# Side-chain preferences of a nanobody against a Caulobacter CPCC domain protein

The nanobody covered a surface of the cysteine-rich CPCC domain-containing protein from Caulobacter made up of a short, largely hydrophobic helix, neighbouring strand residues and several loops. All structures and binding effects described here were predicted computationally, and none was measured.

Target sequence: MACACCGYVGLVERGSYEICRICFWEDDPFQFANPTCCGGANPPSLVEAQRSYAEHGVGELRFASNVRKVRWTDRKDRAWRPFEDGDHISTGTLADFDGVPYWMRNR

Starting nanobody: QVQLQESGGGLVQAGGSLRLSCAGSGRINDGYLIAWFRQAPGKEREFVSSISWNSDRIVYRDSVKGRFTIARDNAANAVYLQMNSLKPEDTAVYYCAALDLETFEEYWGQGTQVTVSS

Predicted starting complex, target first:
Amino acid sequence: MACACCGYVGLVERGSYEICRICFWEDDPFQFANPTCCGGANPPSLVEAQRSYAEHGVGELRFASNVRKVRWTDRKDRAWRPFEDGDHISTGTLADFDGVPYWMRNR
Amino acid sequence: QVQLQESGGGLVQAGGSLRLSCAGSGRINDGYLIAWFRQAPGKEREFVSSISWNSDRIVYRDSVKGRFTIARDNAANAVYLQMNSLKPEDTAVYYCAALDLETFEEYWGQGTQVTVSS
């Protein structure tokens, strides 16, 4: 399964708190369902971690020595994309998550 | 379907304690992750703590570690959040949530207000 932070396929199952070896994001099921939520298994939100990965190659800078570089054998999920402003899930109320990841939804 | 009801909120002075309860009216089992979230006015909802139903995995937001304790009571079909050393920044509506780990559907309580005065 694709890591929600970097899009590379490597997770065994969704929401099991598995740590992605490429970006070092921990797959917290609530942060997966709520991409703007900070403070779970990962101090930053998924959105913040995606930004950090794009900029620095790691979900959080403190883990820069823990990640590995992407290799030619690594597969990125073609449907995955970073969270965008158009993917807004909530307007400051409780998020309604229906089991569909933001990157699988039409905007 | 799981229905959740929070209780135990109120007004407390800084340094005080409160215990929140989240009672489930549906069957909760090892297929669920139970969490507390909170939302202050004008802010986004934020994670506080979570517990797997078998208690194998407990997570805390860094800012509440050492002050808050999440626990399960099987007999009551409930999850508790013991909040100690409360600070004004802990003021929020606290929500209980259950996440079905198979379907990723979320079930939410109605919320309970916690107000911490300085």

Numbering is sequential along each chain rather than by antibody convention, and residues belong to the binder unless assigned to the target. Initially, CDR1 and CDR3 gathered around the target's helical Pro29 and Phe30, CDR2 met target Tyr17 and Glu26, and framework aromatics lay against the target's loops. Each step was compared with the baseline, the best design so far.

## Arginine 57 to methionine, alanine 97 to phenylalanine, leucine 101 to alanine

Mutating arginine 57 to methionine, alanine 97 to phenylalanine and leucine 101 to alanine was predicted to impair binding. Arg57 had formed a salt bridge with target Glu26, which methionine cannot supply, while Ala97 and Leu101 had touched the target helix. The variant could not be placed reliably, and no single mutation could be blamed.

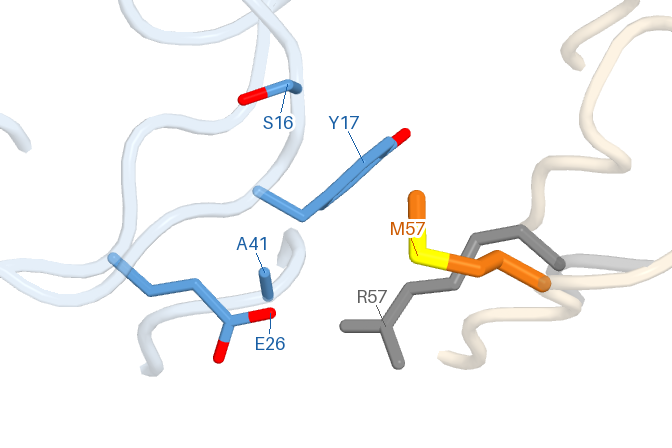
Arginine 57 (gray) to methionine (orange), overlaid on the baseline pose beside target Tyr17 and Glu26 (blue). In every panel, a dashed line is a polar contact in that particular model; only those that persist from model to model count as bonds in the text.

## Leucine 99 to histidine, glutamate 106 to valine

Changing leucine 99 to histidine and glutamate 106 to valine was expected to hurt. Leu99 had rested on target Pro29 and Phe30, and Glu106 had hydrogen-bonded to target Asn34. No dependable pose emerged, perhaps because a nonpolar contact became polar and a polar one nonpolar.

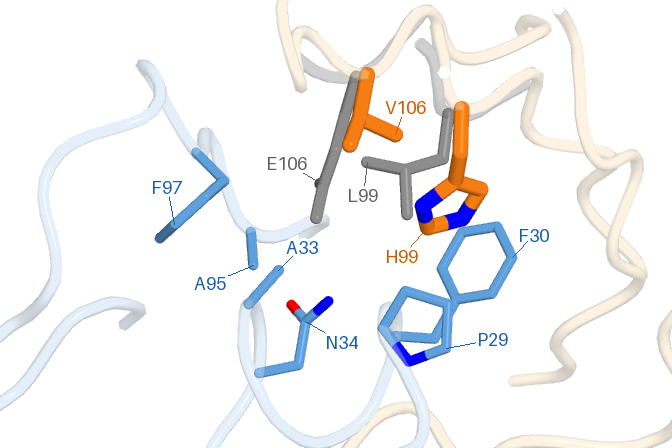
Leucine 99 to histidine and glutamate 106 to valine, overlaid near target Pro29, Phe30 and Asn34.

## Leucine 99 to glutamine

Alone, leucine 99 to glutamine was predicted to be harmful. Although the new pose was uncertain, a polar amide probably suited the rings of target Pro29 and Phe30 less well than leucine had.

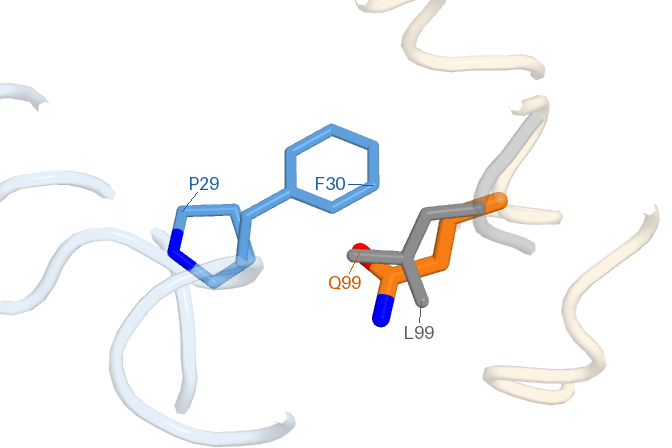
Leucine 99 to glutamine, overlaid near target Pro29 and Phe30.

## Phenylalanine 104 to isoleucine, glutamate 105 to tryptophan

Phenylalanine 104 to isoleucine with glutamate 105 to tryptophan came out behind in the prediction. Phe104 had nestled among target Arg14, Gly15, Pro29, Phe32 and Phe97, whereas Glu105 only grazed the last. Losing the ring or adding bulk beside it might explain why no convincing arrangement remained.

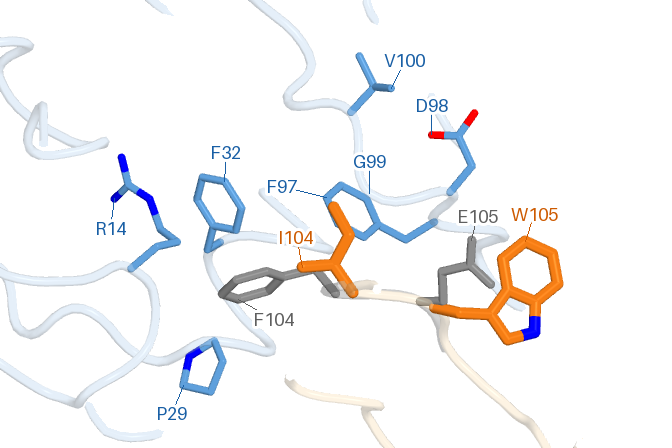
Phenylalanine 104 to isoleucine and glutamate 105 to tryptophan, overlaid near target Phe32 and Phe97.

## Leucine 99 to phenylalanine

Leucine 99 to phenylalanine was predicted to be damaging, and left the binding geometry in doubt. Hydrophobicity alone thus seemed insufficient against target Pro29 and Phe30, where leucine's smaller, branched shape may have fitted better.

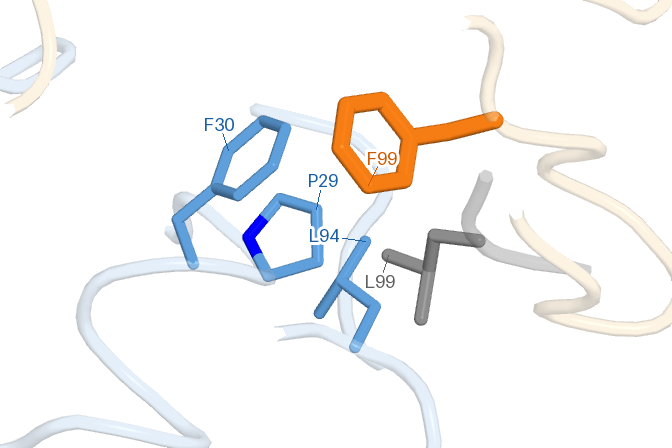
Leucine 99 to phenylalanine, with target Pro29, Phe30 and Leu94.

## Leucine 99 to arginine, glutamate 105 to lysine

Together, leucine 99 to arginine and glutamate 105 to lysine were predicted to impair binding. The new contacts were unresolved. Since Glu105 had been peripheral, a charge facing the nonpolar target helix was the likelier cause, though it was not isolated.

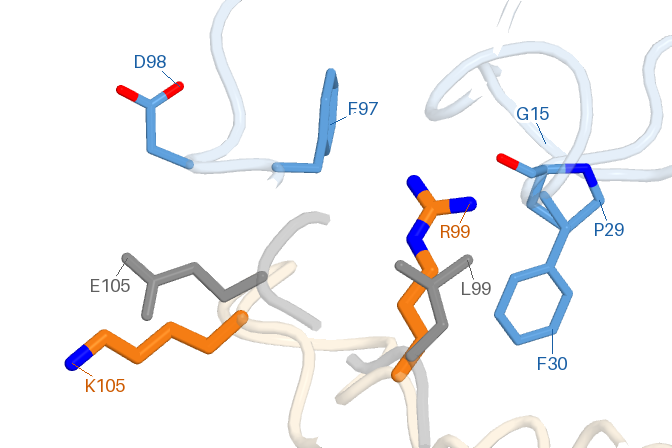
Leucine 99 to arginine and glutamate 105 to lysine, overlaid near target Pro29, Phe30 and Phe97.

## Arginine 57 to phenylalanine, leucine 101 to methionine, phenylalanine 104 to glutamine

This step changed arginine 57 to phenylalanine, leucine 101 to methionine and phenylalanine 104 to glutamine, and was expected to hurt. It removed the charge paired with target Glu26 and the ring against target Phe32, and altered a neighbour of target Pro29. Any of these could have contributed to the uncertain placement.

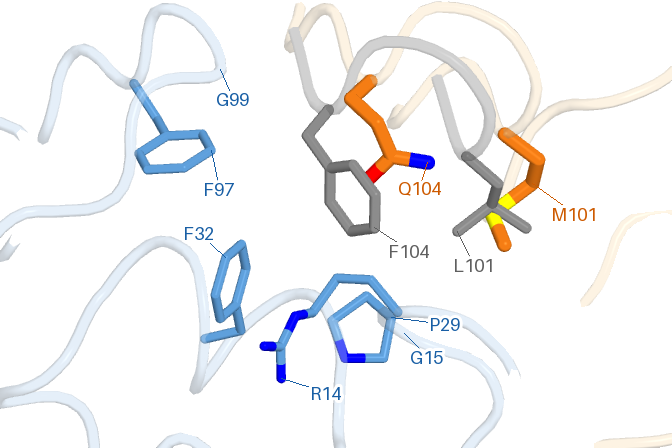
Phenylalanine 104 to glutamine and leucine 101 to methionine, overlaid near target Arg14, Pro29 and Phe32.

## Alanine 35 to methionine, arginine 57 to valine, leucine 101 to methionine

Combining alanine 35 to methionine, arginine 57 to valine and leucine 101 to methionine was predicted to be harmful, and gave no trustworthy pose. Methionine may have crowded target Phe30 where Ala35 had fitted, and valine could not pair with target Glu26.

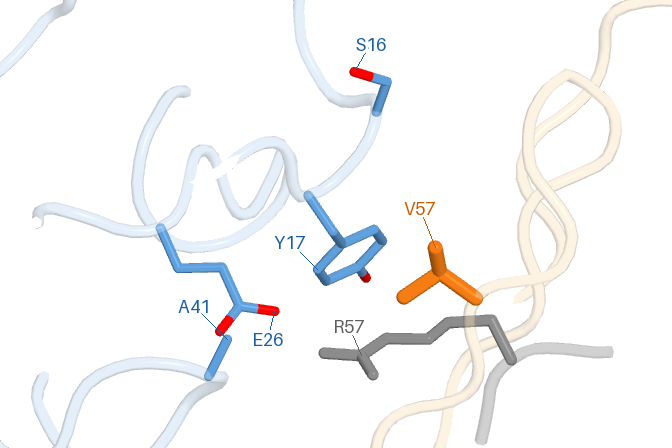
Arginine 57 to valine, with target Tyr17 and Glu26.

## Leucine 33 to tryptophan, arginine 57 to valine, leucine 101 to methionine

The variant carrying leucine 33 to tryptophan, arginine 57 to valine and leucine 101 to methionine came out behind in the prediction, leaving the starting design as the baseline. Its orientation was unclear. Tryptophan may have been too large for Leu33's place against target Pro29 and Phe30, but the charge at 57 was also missing.

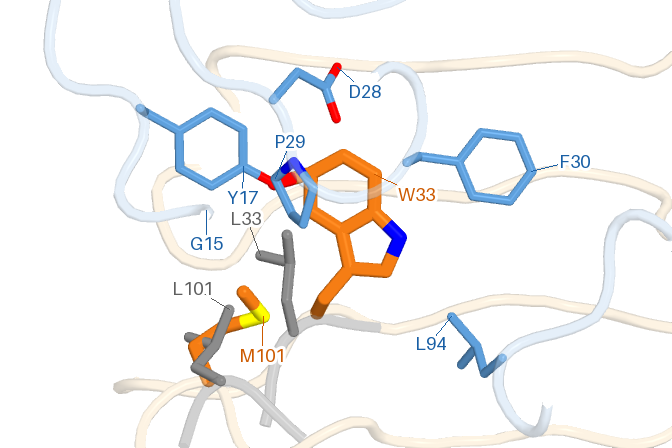
Leucine 33 to tryptophan and leucine 101 to methionine, with target Pro29 and Phe30.

## Asparagine 54 to arginine, serine 55 to lysine, arginine 57 to lysine

Mutating asparagine 54 to arginine, serine 55 to lysine and arginine 57 to lysine was predicted to improve binding, and all three entered the baseline. Where Ser55 had made no lasting contact, Lys55 formed a salt bridge with target Glu13 and lay along target Ser16 and Tyr17. Lys57 preserved the bridge to target Glu26, and position 54 remained unengaged. Elsewhere, Phe104 reached target Gly99, while Arg45 left target Leu94 and Val59 left target Tyr17. The added charge pairing plausibly helped, although no mutation was tested alone.

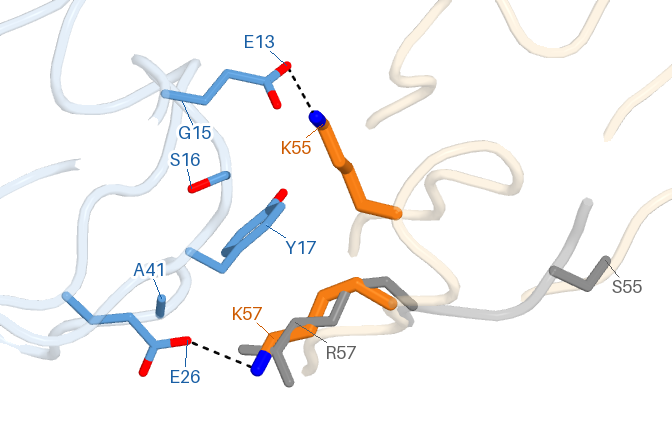
Arginine 57 to lysine and serine 55 to lysine, with target Glu13, Tyr17 and Glu26.

## Leucine 101 to valine, threonine 103 to aspartate, phenylalanine 104 to glutamate

Leucine 101 to valine, threonine 103 to aspartate and phenylalanine 104 to glutamate were jointly predicted to be severely damaging. No reliable complex emerged. Glutamate probably suited Phe104's largely nonpolar site poorly, and aspartate may have repelled target Asp98, which Thr103 had brushed.

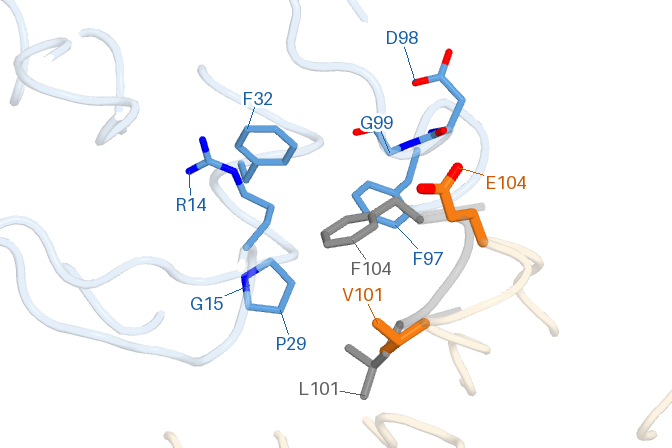
Phenylalanine 104 to glutamate and leucine 101 to valine, with target Pro29, Phe32 and Asp98.

## Serine 50 to arginine

Serine 50 to arginine was expected to hurt greatly. Serine had only skimmed target Tyr17, so the loss of a well-defined pose suggested too little room for a long, charged side chain.

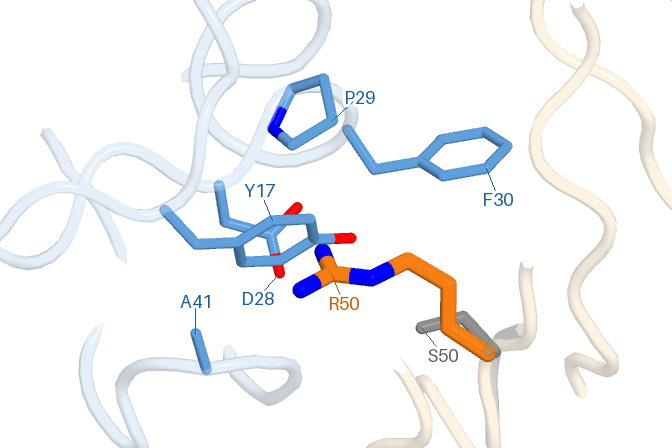
Serine 50 to arginine, overlaid near target Tyr17 and Phe30.

## Glutamate 106 to glutamine

Glutamate 106 to glutamine was predicted to be advantageous and was carried forward. The amide kept the hydrogen bond to target Asn34, while a bond to target Ser90 and a backbone bond with target Ala95 disappeared. Trp108 gained contact with target Phe30. These contacts did not clearly explain the gain, though a neutral group may have been easier to bury.

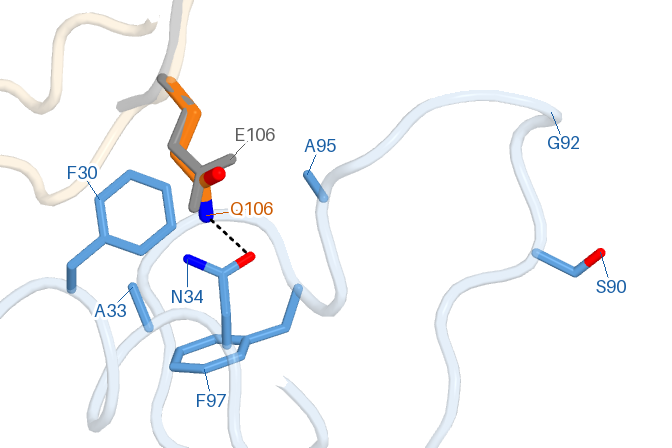
Glutamate 106 to glutamine, with target Asn34, Ser90 and Ala95.

## Serine 50 to threonine, leucine 101 to valine, phenylalanine 104 to tyrosine

Changing serine 50 to threonine, leucine 101 to valine and phenylalanine 104 to tyrosine was predicted to impair binding sharply. Thr50 reached target Phe30, and Tyr104 hydrogen-bonded to the target backbone at Arg14 and Gly15. However, Val101 lost leucine's contact with target Pro29, and Lys55 parted from target Glu13, Ser16 and Tyr17. These losses may have outweighed the new bonds.

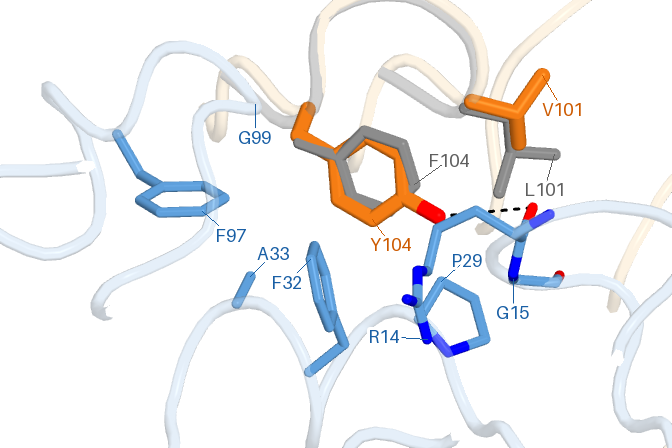
Phenylalanine 104 to tyrosine and leucine 101 to valine, with target Arg14, Gly15 and Pro29.

## Phenylalanine 104 to tryptophan

Phenylalanine 104 to tryptophan was predicted to be tolerated without clear benefit, so the baseline kept phenylalanine. The larger ring retained target Arg14, Pro29 and Phe32 and extended to target Phe97, Asp98 and Gly99, but the wider coverage apparently added little.

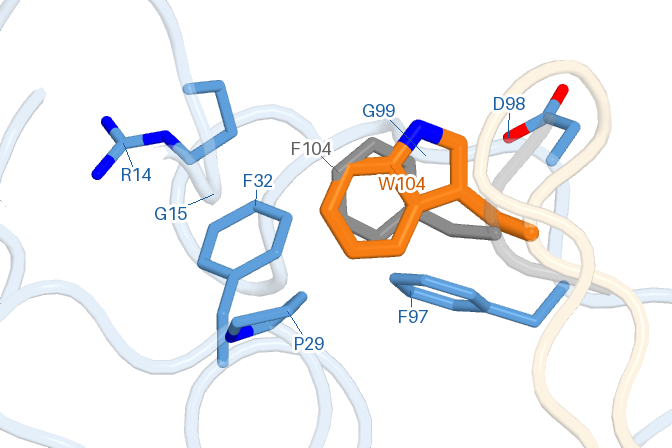
Phenylalanine 104 to tryptophan, with target Arg14, Pro29, Phe32 and Phe97.

## Leucine 33 to alanine, lysine 55 to arginine

Leucine 33 to alanine with lysine 55 to arginine came out ahead in the prediction and became the baseline. Ala33 still touched target Phe30, which gained Ser50 as a partner and lost Trp108. Arg55 merely grazed target Ser16, while Arg54 took over the salt bridge to target Glu13 and hydrogen-bonded to the backbone of target Arg14. Either this handover or reduced bulk beside the helix could have helped.

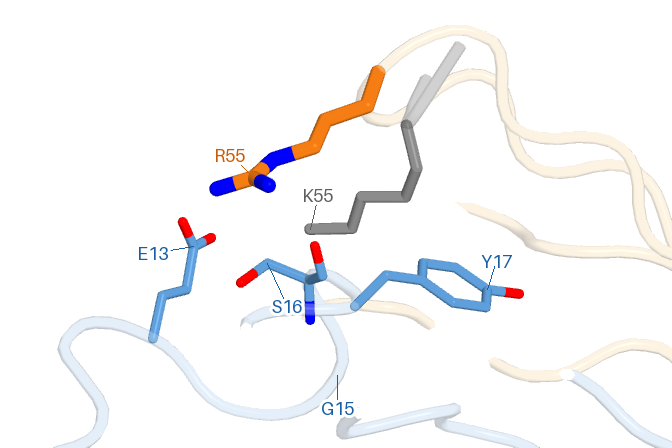
Lysine 55 to arginine, with target Glu13, Ser16 and Tyr17.

## Alanine 35 to glutamate

Alanine 35 to glutamate was predicted to be very harmful. The binder could no longer be positioned with confidence, probably because a larger, charged group replaced the methyl against target Phe30.

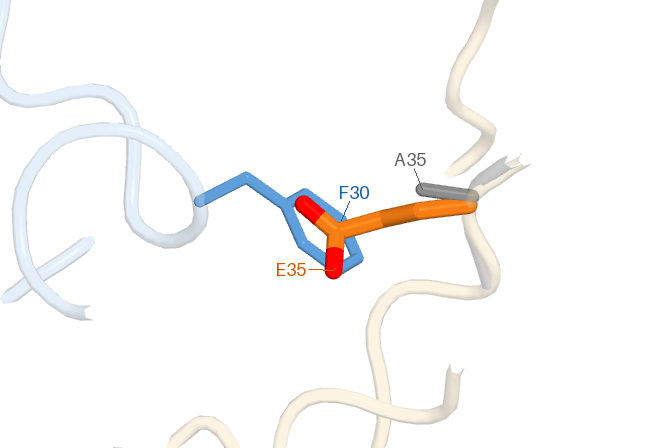
Alanine 35 to glutamate, overlaid near target Phe30.

## The resulting design and the target's preferences

The best design came out far ahead of the start in the prediction, with a confidently modelled interface. It carried leucine 33 to alanine, asparagine 54 to arginine, serine 55 to arginine, arginine 57 to lysine and glutamate 106 to glutamine.

Final nanobody: QVQLQESGGGLVQAGGSLRLSCAGSGRINDGYAIAWFRQAPGKEREFVSSISWRRDKIVYRDSVKGRFTIARDNAANAVYLQMNSLKPEDTAVYYCAALDLETFEQYWGQGTQVTVSS

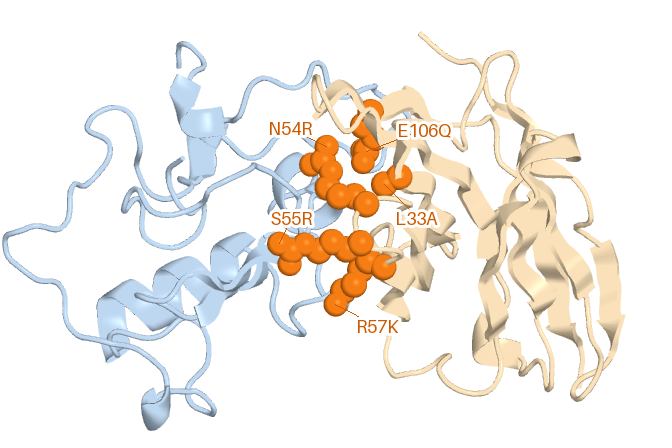
The final complex, with the target pale blue, the binder pale orange and side chains differing from the start as orange spheres.

Around target Pro29 and Phe30, the predictions favored leucine at 99, small residues at 33, 35 and 50, and phenylalanine or tryptophan at 104. In CDR2 they favored positive charges facing target Glu13 and Glu26, supplied by Arg54 and Lys57, and at 106 a neutral amide bonded to target Asn34. Framework Phe37, Phe47, Tyr95 and Trp108 covered the target's loops but were never varied.

The predictions argued against polar or aromatic replacements for Leu99 and against larger, charged residues at 35 or 50. Less certainly, since these mutations came only in combinations, they also discouraged removing the charge at 57, replacing Leu101, and placing tyrosine or a nonaromatic residue at 104.